Biochemist: A tryptophan stands out on the first helix of this target, an actinomycete nitroreductase family deazaflavin-dependent oxidoreductase. We start with a 63-residue minibinder.

The target: MPTPADRWRQAVRVSNRVEAWQLRVLGTSGVALLRRRTVLLLETVGRRTGKRRRAPVTYFADDGGFVIGGGAGGMTKVDWVANLRHHPTARVWVRRRRFDVTVTELVGADRDAAHARAQHRFPEIEKYERVSGRTIPYFRLSP

The starting binder: SREEDVRDLLNYLVREYGPAMTEEGLEEARKKLGADADPMAIVTYAAFYLKPLHDMLNGHDAD

Structure prediction before any mutation:
């Protein structure tokens, strides 16, 4: 018998798969357009399973590459962050173009600059960090 | 039961978003619906509030 959480989880799974398909095929998604976000589809190798995992992620273009941030989800682990820290390579689709990228976690001043760009675009990031108690990590993706 | 259903969905939110973010979602729901609103409505609203906020900042697993 499906519980309310089971029904919600199933609905979320379907919605997430539709968005991933939209990003691969269309180069954008309904959610990205509604939220006025530049979004890439990130494919990583799962650190425990070895399986490919795909996630839509907001990005900024930066000097021939891309910058992404994530991981402010409270107790919930953001799988792609852990996957990138374990295996710092990935595949991305950006506006229907595919890139194999190397990944560098941004630290110190480089992280702070990325965070400032993100906060300027999405002011709610400060509240999210304060409420969750977590610091958003940032990564540079280099083709 | 209804109480069990509310607890089930609430536990899911805590596991998915953590206790602090879940409380933020519940507080937003109470502001919108009223503090004495049906508990299932409160928890359901919190779920609808938290998912897109989390996805905007973190992405989501598409697999």
């Amino acid at each position: 018998m499906p519980t309310p959480a089971d029904r919600w989880r199933q609905a979320v799974r379907v919605s997430n798969r539709v968005e991933a398909w939209q990003l691969r095929v269309l180069g954008t998604s309904g959610v990205a357009l509604l939220r006025r976000r530049t979004v890439l589809l990130l494919e990583t190798v799962g650190r425990r399973t070895g399986k490919r995992r795909r996630a839509p992620v907001t990005y900024f273009a930066d000097d021939g590459g891309f910058v992404i941030g994530g991981g402010a989800g409270g107790m919930t682990k953001v799988d792609w962050v852990a996957n990138l820290r374990h295996h710092p390579t990935a595949r991305v689709w950006v506006r229907r173009r595919r890139f194999d990228v190397t990944v560098t976690e941004l630290v110190g001043a480089d992280r702070d600059a990325a965070h400032a760009r993100a906060q300027h675009r999405f002011p709610e990031i400060e509240k999210y960090e304060r409420v969750s108690g977590r610091t958003i990590p940032y990564f540079r993706l280099s083709p | 039961s209804r109480e069990e259903d509310v607890r089930d969905l609430l536990n899911y939110l805590v596991r998915e978003y953590g206790p602090a973010m879940t409380e933020e979602g519940l507080e937003e729901a109470r502001k919108k619906l009223g503090a004495d609103a049906d508990p299932m409505a409160i928890v359901t609203y919190a779920a609808f509030y938290l998912k897109p906020l989390h996805d905007m900042l973190n992405g989501h697993d598409a697999d």

Structural biologist: That tryptophan is the target's W8, and the binder's first and third helices lie against it. The binder's third helix also reaches the target's Y128, and its tail runs beside the strand carrying R54. All structures and effects here come from computation, with nothing measured by experiment. Each trial mutates the best binder so far, the template.

Biochemist: The first trial is N11D, in helix 1, where the asparagine has no steady contact with the target. What happens?

Structural biologist: The rank is about the same, so the template stays. The aspartate finds no partner either, which probably explains why the added charge matters so little.

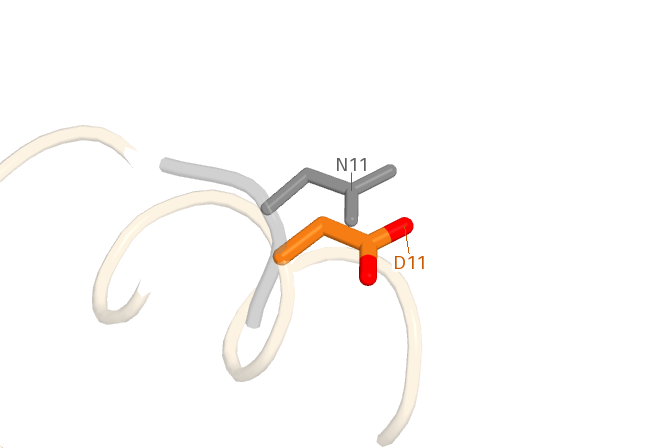
N11D, with no target residue near enough to draw; close-ups show the old side chain in gray, the new in orange and target residues in blue. Here and below, any dashes link polar atoms that lie close in one sampled model; the text goes by what most predictions agree on, which may be fewer bonds.

Biochemist: What about G18Q with A47Y? The loop glycine grazes the target's G74 and M75, and the alanine rests on its W8.

Structural biologist: The pair ranks worse. Y47 still meets W8 and Q18 only brushes the target, while the binder's F48 loses W8 and its K51 loses a hydrogen bond to the target's N16. The tyrosine may crowd its neighbors, or the loop may need glycine's flexibility.

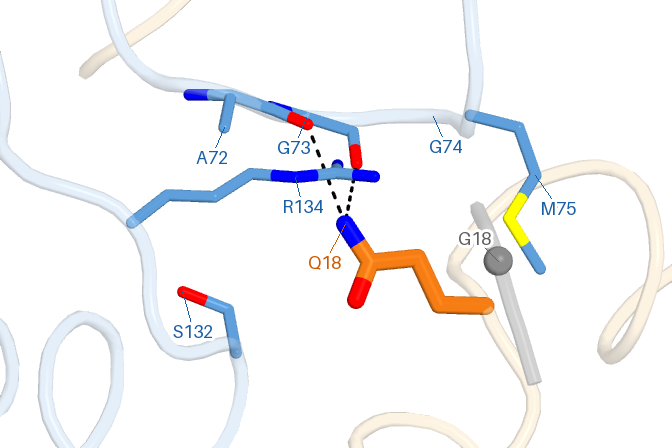
G18Q beside the target's G74, M75, S132 and R134.

Biochemist: Next come D5E and Y12R. The aspartate touches the target's P4, and the tyrosine lies across its A5, W8 and R9.

Structural biologist: The predicted effect is strongly negative, and the binder can no longer be placed reliably. I suspect Y12R, which trades an aromatic ring for a positive charge beside the target's R9, but this trial cannot separate the mutations.

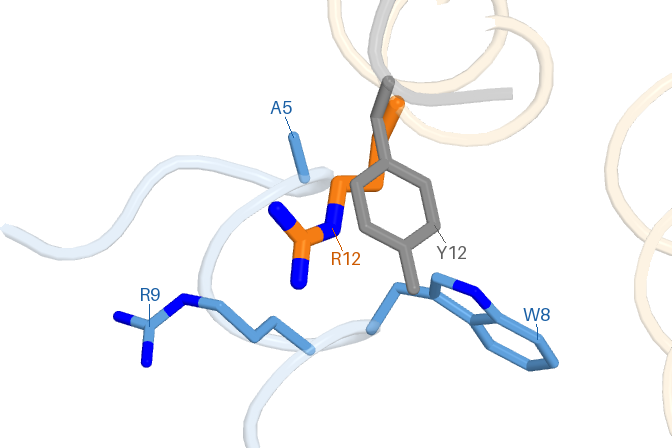
Y12R with the target's A5, W8 and R9.

Biochemist: And D61Y, in the tail? The aspartate forms a salt bridge with the target's R53 and a backbone hydrogen bond to its N16, and sits near its like-charged D79.

Structural biologist: The predicted effect is neutral, and the mutation is not kept. The tyrosine settles against the target's A55, D79 and W80, while the binder's D63 takes over the bridge to R53. Gains and losses seem to cancel.

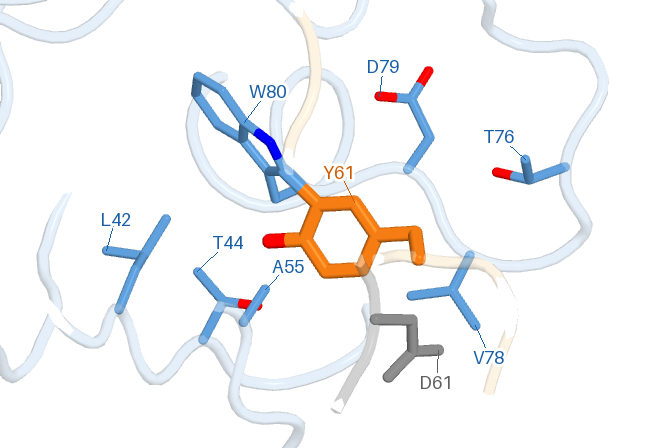
D61Y near the target's A55, D79 and W80.

Biochemist: Now R15A with H60Y. The arginine's backbone hydrogen-bonds to the target's T76. The histidine bonds to its N16 and E19 and leans on its P56.

Structural biologist: This ranks better and becomes the template. Y60 keeps a hydrogen bond to E19 and lies against N16, E19 and P56, while A15 hardly reaches the target. The binder's D63 also gains a salt bridge to the target's R54. A larger ring with a hydrogen-bond donor plausibly suits this partly polar patch, though either mutation could be responsible.

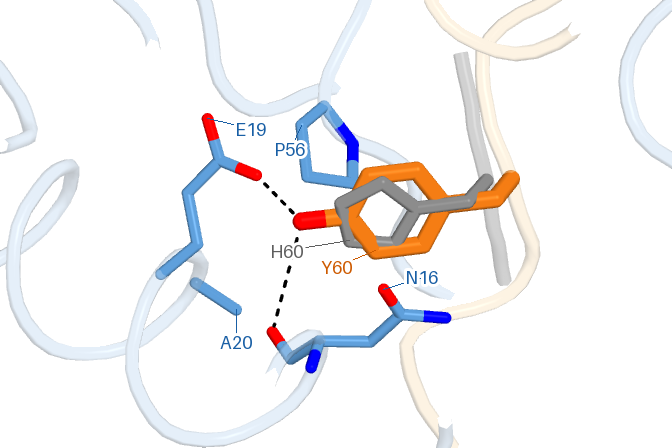
H60Y among the target's N16, E19, A20 and P56.

Biochemist: Then E16F and Y60K. The binder's E16 only skims the target's T76, and Y60 has the contacts you just described.

Structural biologist: That ranks far worse, with no trustworthy binding mode predicted. Lysine could in principle pair with the target's E19, but it has no ring to lay on P56 and brings positive charge to an arginine-rich region. The phenylalanine may contribute too.

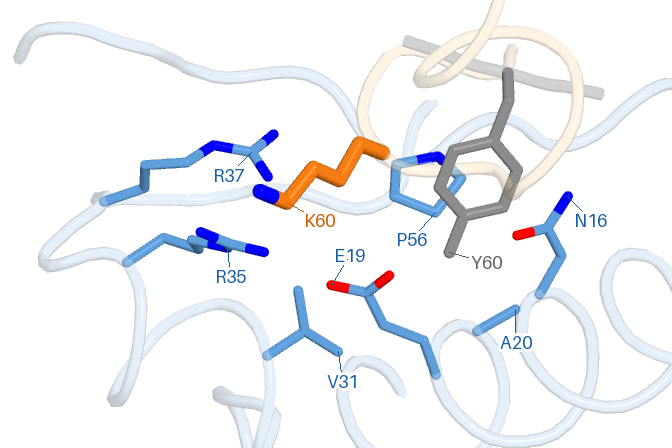
Y60K laid onto the earlier design's pose, with the target's N16, E19, R35, R37 and P56.

Biochemist: What does P52A do? This proline in helix 3 sits against the target's R35.

Structural biologist: Its predicted effect is positive, and it joins the template. Alanine scarcely touches R35, but the binder's K51 gains contact with the target's W8, and its M56 with the target's E124, although some contacts with K127 and R54 go. Proline lacks the amide hydrogen that a helix uses, so removing it may let this helix seat better.

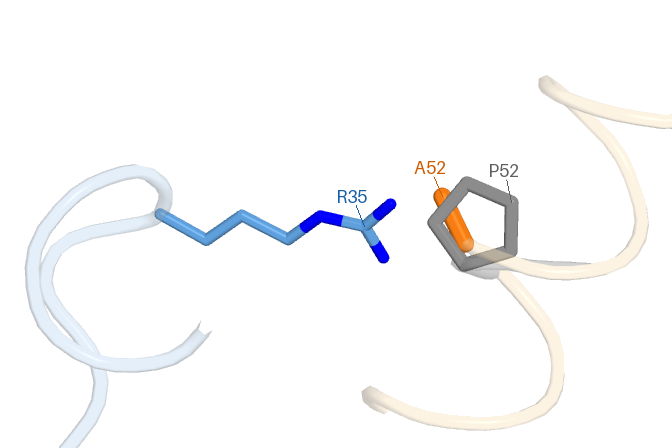
P52A next to the target's R35.

Biochemist: Back to position 61, with D61S. The aspartate still bridges to the target's R53, close to its D79.

Structural biologist: Serine ranks worse. It loses the bridge and makes only glancing contact with the target. Tyrosine also gave up that bridge but supplied packing instead, so the position seems to need either charge or surface area.

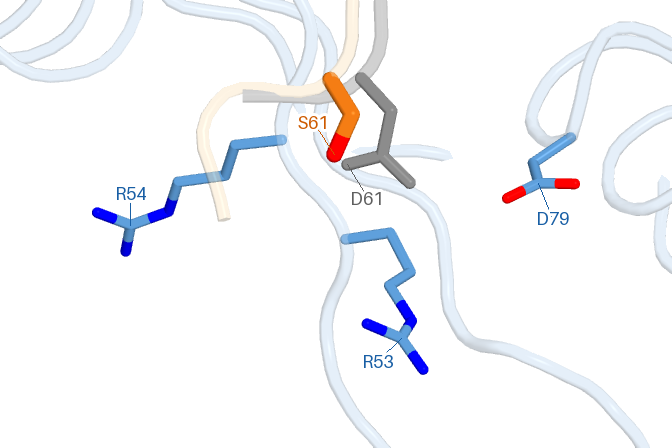
D61S with the target's R53, R54 and D79.

Biochemist: How about L53A with L57M? In helix 3, L53 touches the target's E124, and L57 nestles against its I125 and Y128.

Structural biologist: Together they have a negative predicted effect. A53 contacts Y128, and M57 keeps the leucine's partners while reaching the target's A72 and I136. Touching more residues need not mean a better fit: methionine's flexibility or alanine's smaller surface could be the cost.

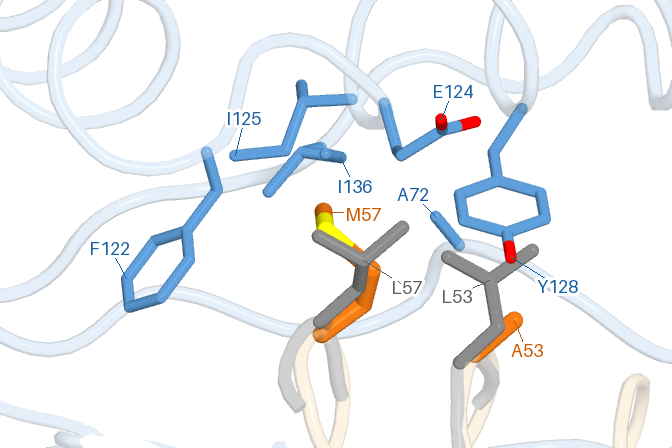
L57M and L53A with the target's A72, E124, I125, Y128 and I136.

Biochemist: Another trial combines E16D and L57F. The glutamate brushes the target's M75 and T76, and the leucine is again on I125 and Y128.

Structural biologist: Here the predicted effect is strongly negative. D16 remains marginal, while F57 keeps I125 but loses Y128, and the binder's D63 lets go of its hydrogen bond to the target's R54. A rigid ring may fit this hydrophobic pocket poorly, though aspartate could also weaken helix 1.

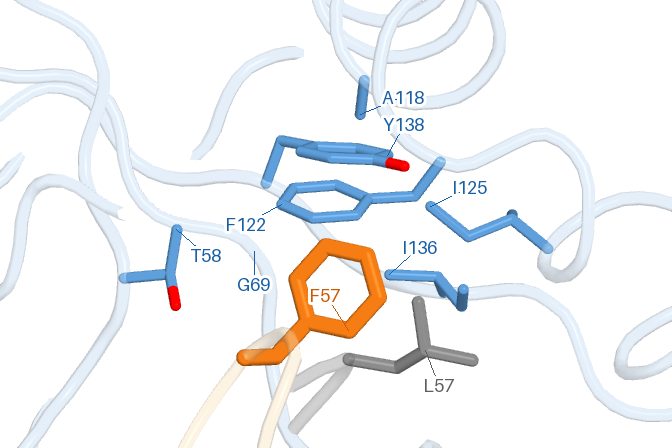
L57F among the target's T58, F122, I125 and I136.

Biochemist: And M21Y with A62Q? The methionine in helix 2 covers the target's Y128, V131 and S132. The alanine makes a backbone hydrogen bond with its R54.

Structural biologist: The design ranks worse. Y21 keeps Y128 and V131 but trades S132 for G73, and Q62 keeps the backbone bond and reaches the target's A20. The tail loses its salt bridge to R53 while gaining bonds elsewhere, so the contacts offer no clear explanation.

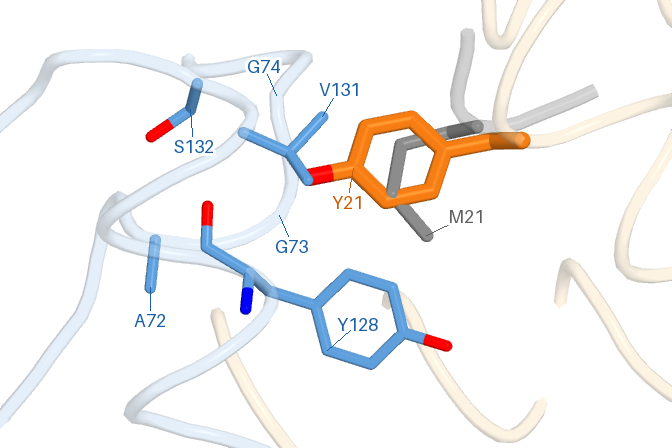
M21Y with the target's G73, Y128, V131 and S132.

Biochemist: Next, A20Q and D63I. The binder's A20 touches the target's V131, and D63 holds its R54 through a salt bridge and a hydrogen bond.

Structural biologist: The predicted effect is negative. Q20 still touches V131, while I63 leaves R54 for the target's R53 and R17. Removing an acid from among arginines is the likelier cause, although the glutamine is not tested alone.

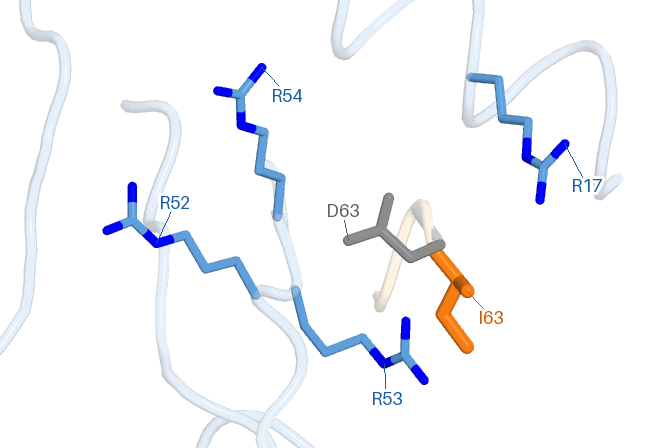
D63I near the target's R17, R53 and R54.

Biochemist: What about L9P? The leucine lies against the target's P4 and W8.

Structural biologist: It ranks far worse. Proline keeps W8 but loses P4, and the binder's D5 and D8 lose packing on the target's P4 and T3. Proline within helix 1 probably distorts it, loosening the neighbors as well.

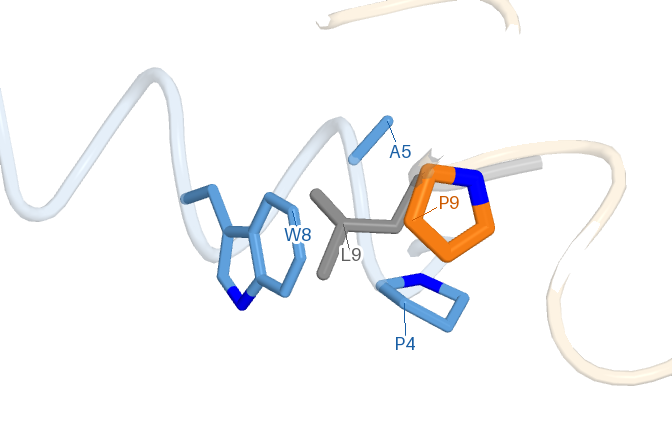
L9P facing the target's P4, A5 and W8.

Biochemist: Now two serines, D8S and E16S. The binder's D8 hydrogen-bonds to the target's T3 and the backbone of its A5, while E16 grazes M75 and T76.

Structural biologist: They rank worse than the template. S16 gains backbone hydrogen bonds with T76, but S8 loses the aspartate's bonds. An acid suits the exposed amides at the start of a helix, where these target residues sit, so that loss may outweigh the gain.

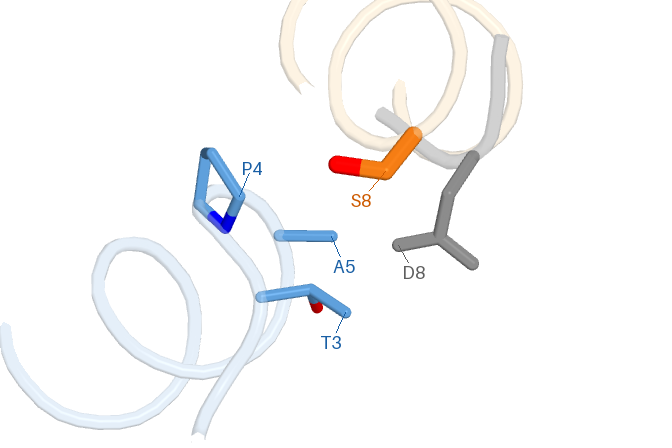
D8S with the target's T3, P4 and A5.

Biochemist: And Y60W alone? The tyrosine contacts the target's N16, E19 and P56, and hydrogen-bonds to E19.

Structural biologist: Tryptophan has a negative predicted effect. It keeps that packing and adds the target's A20, but the bond to E19 disappears. Histidine and tyrosine both make it, which suggests that a well-placed donor matters more here than ring size.

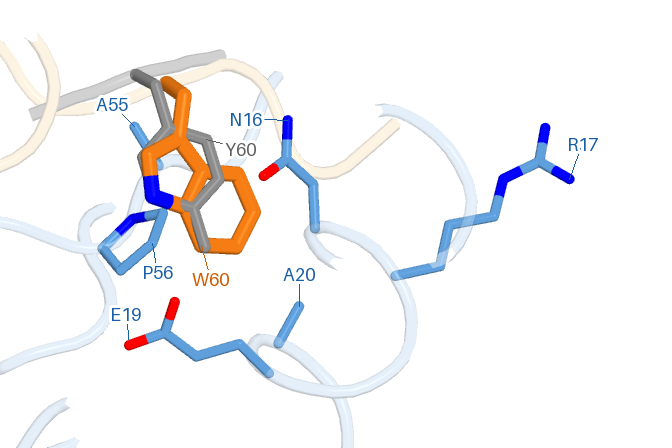
Y60W among the target's N16, E19, A20 and P56.

Biochemist: What of E24W, in helix 2? The glutamate has a salt bridge with the target's K127 and touches its V131.

Structural biologist: It ranks better and is carried forward. The tryptophan spreads over K127, Y128 and V131. Covering that aromatic and aliphatic surface is probably worth more than an exposed salt bridge. The tail adjusts too: the binder's Y60 bonds to the backbone of the target's P56, and D61 swaps its bridge to R53 for the backbone of D79.

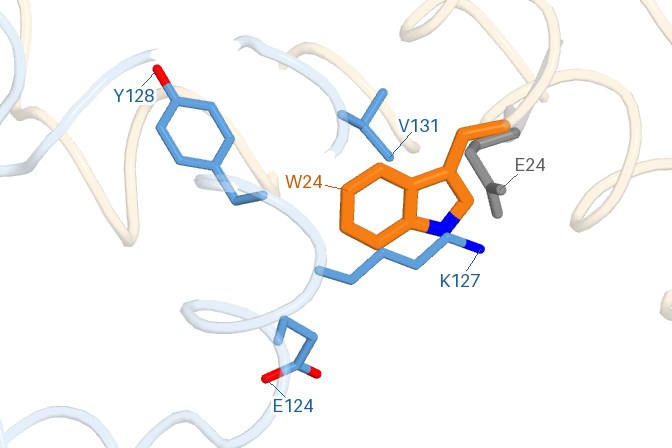
E24W against the target's K127, Y128 and V131.

Biochemist: Then D5E with A62L. The aspartate touches the target's P4, and the alanine has only its backbone bond with R54.

Structural biologist: The predicted effect is positive, making this the template. E5 still touches P4, while L62 keeps the backbone bond and tucks against the target's N16, A20, R54 and P56. That packing is the plausible source, though it is not isolated. Since D5E is tolerated here, Y12R looks more likely to explain the earlier loss.

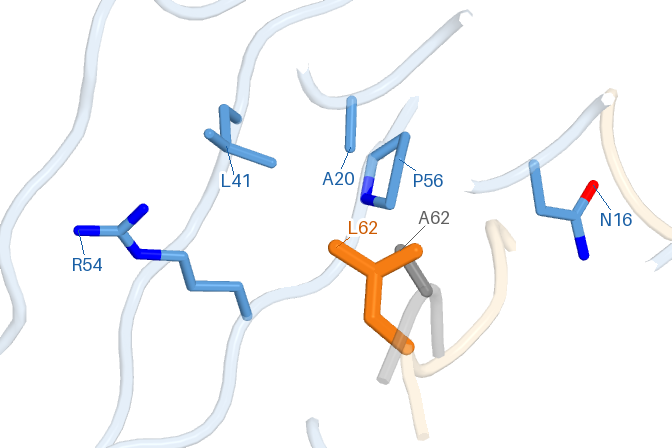
A62L with the target's N16, A20, L41, R54 and P56.

Biochemist: And N58H with L62K? The asparagine hydrogen-bonds to the target's G71 backbone and Y128, and through its own backbone to W80. The leucine sits as you just described.

Structural biologist: The pair ranks far worse. H58 keeps G71 and W80 but loses Y128. K62 leaves the leucine's niche and the R54 backbone bond, and the binder's Y60 and D61 lose backbone bonds too. A positive charge near R54 may dislodge the tail, though the histidine could share the blame.

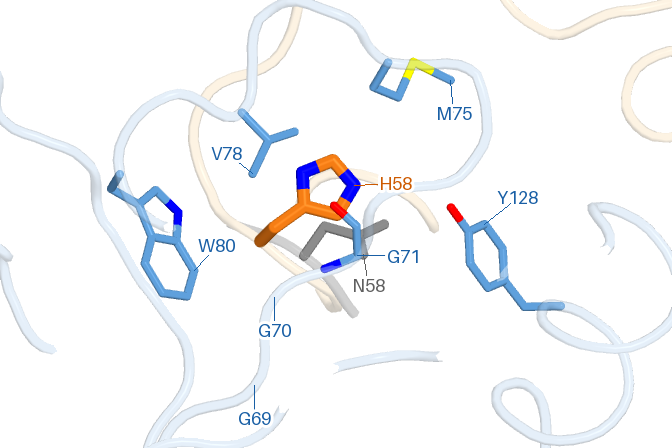
N58H beside the target's G70, G71, W80 and Y128.

Biochemist: Which design is best overall?

Structural biologist: The one carrying D5E, R15A, E24W, P52A, H60Y and A62L. It ranks far better than the start, and its interface is predicted with confidence.

Its sequence: SREEEVRDLLNYLVAEYGPAMTEWGLEEARKKLGADADPMAIVTYAAFYLKALHDMLNGYDLD

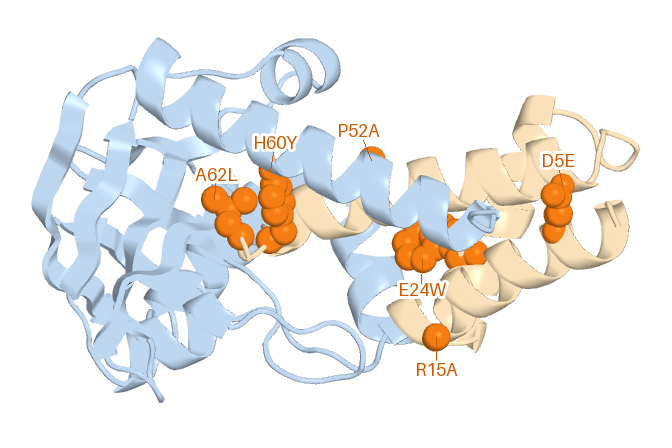
The final complex, with the target pale blue, the binder pale orange and side chains that differ from the start as orange spheres.

Biochemist: So what does this target want from a binder?

Structural biologist: The predictions favor nonpolar cover on its helices. The binder's L9, Y12, A47, F48 and K51 surround the target's W8, with an acid at binder position 8 bonding to the start of that helix. Around the target's Y128, they favor methionine at binder position 21, tryptophan at 24 and leucine at 57.

Toward the tail, they favor asparagine at 58 for its hydrogen bonds, a ring at 60 that can bond to the target's E19, aspartate or tyrosine at 61, leucine at 62 and an acid at 63 near the target's arginines. Several of these preferences rest on paired mutations and are less certain.

They disfavor proline at binder positions 9 and 52, serine at 61 and tryptophan at 60. More tentatively, avoid an aromatic at 57 and positive charge at 12, 60 or 62, where the target's own arginines are close.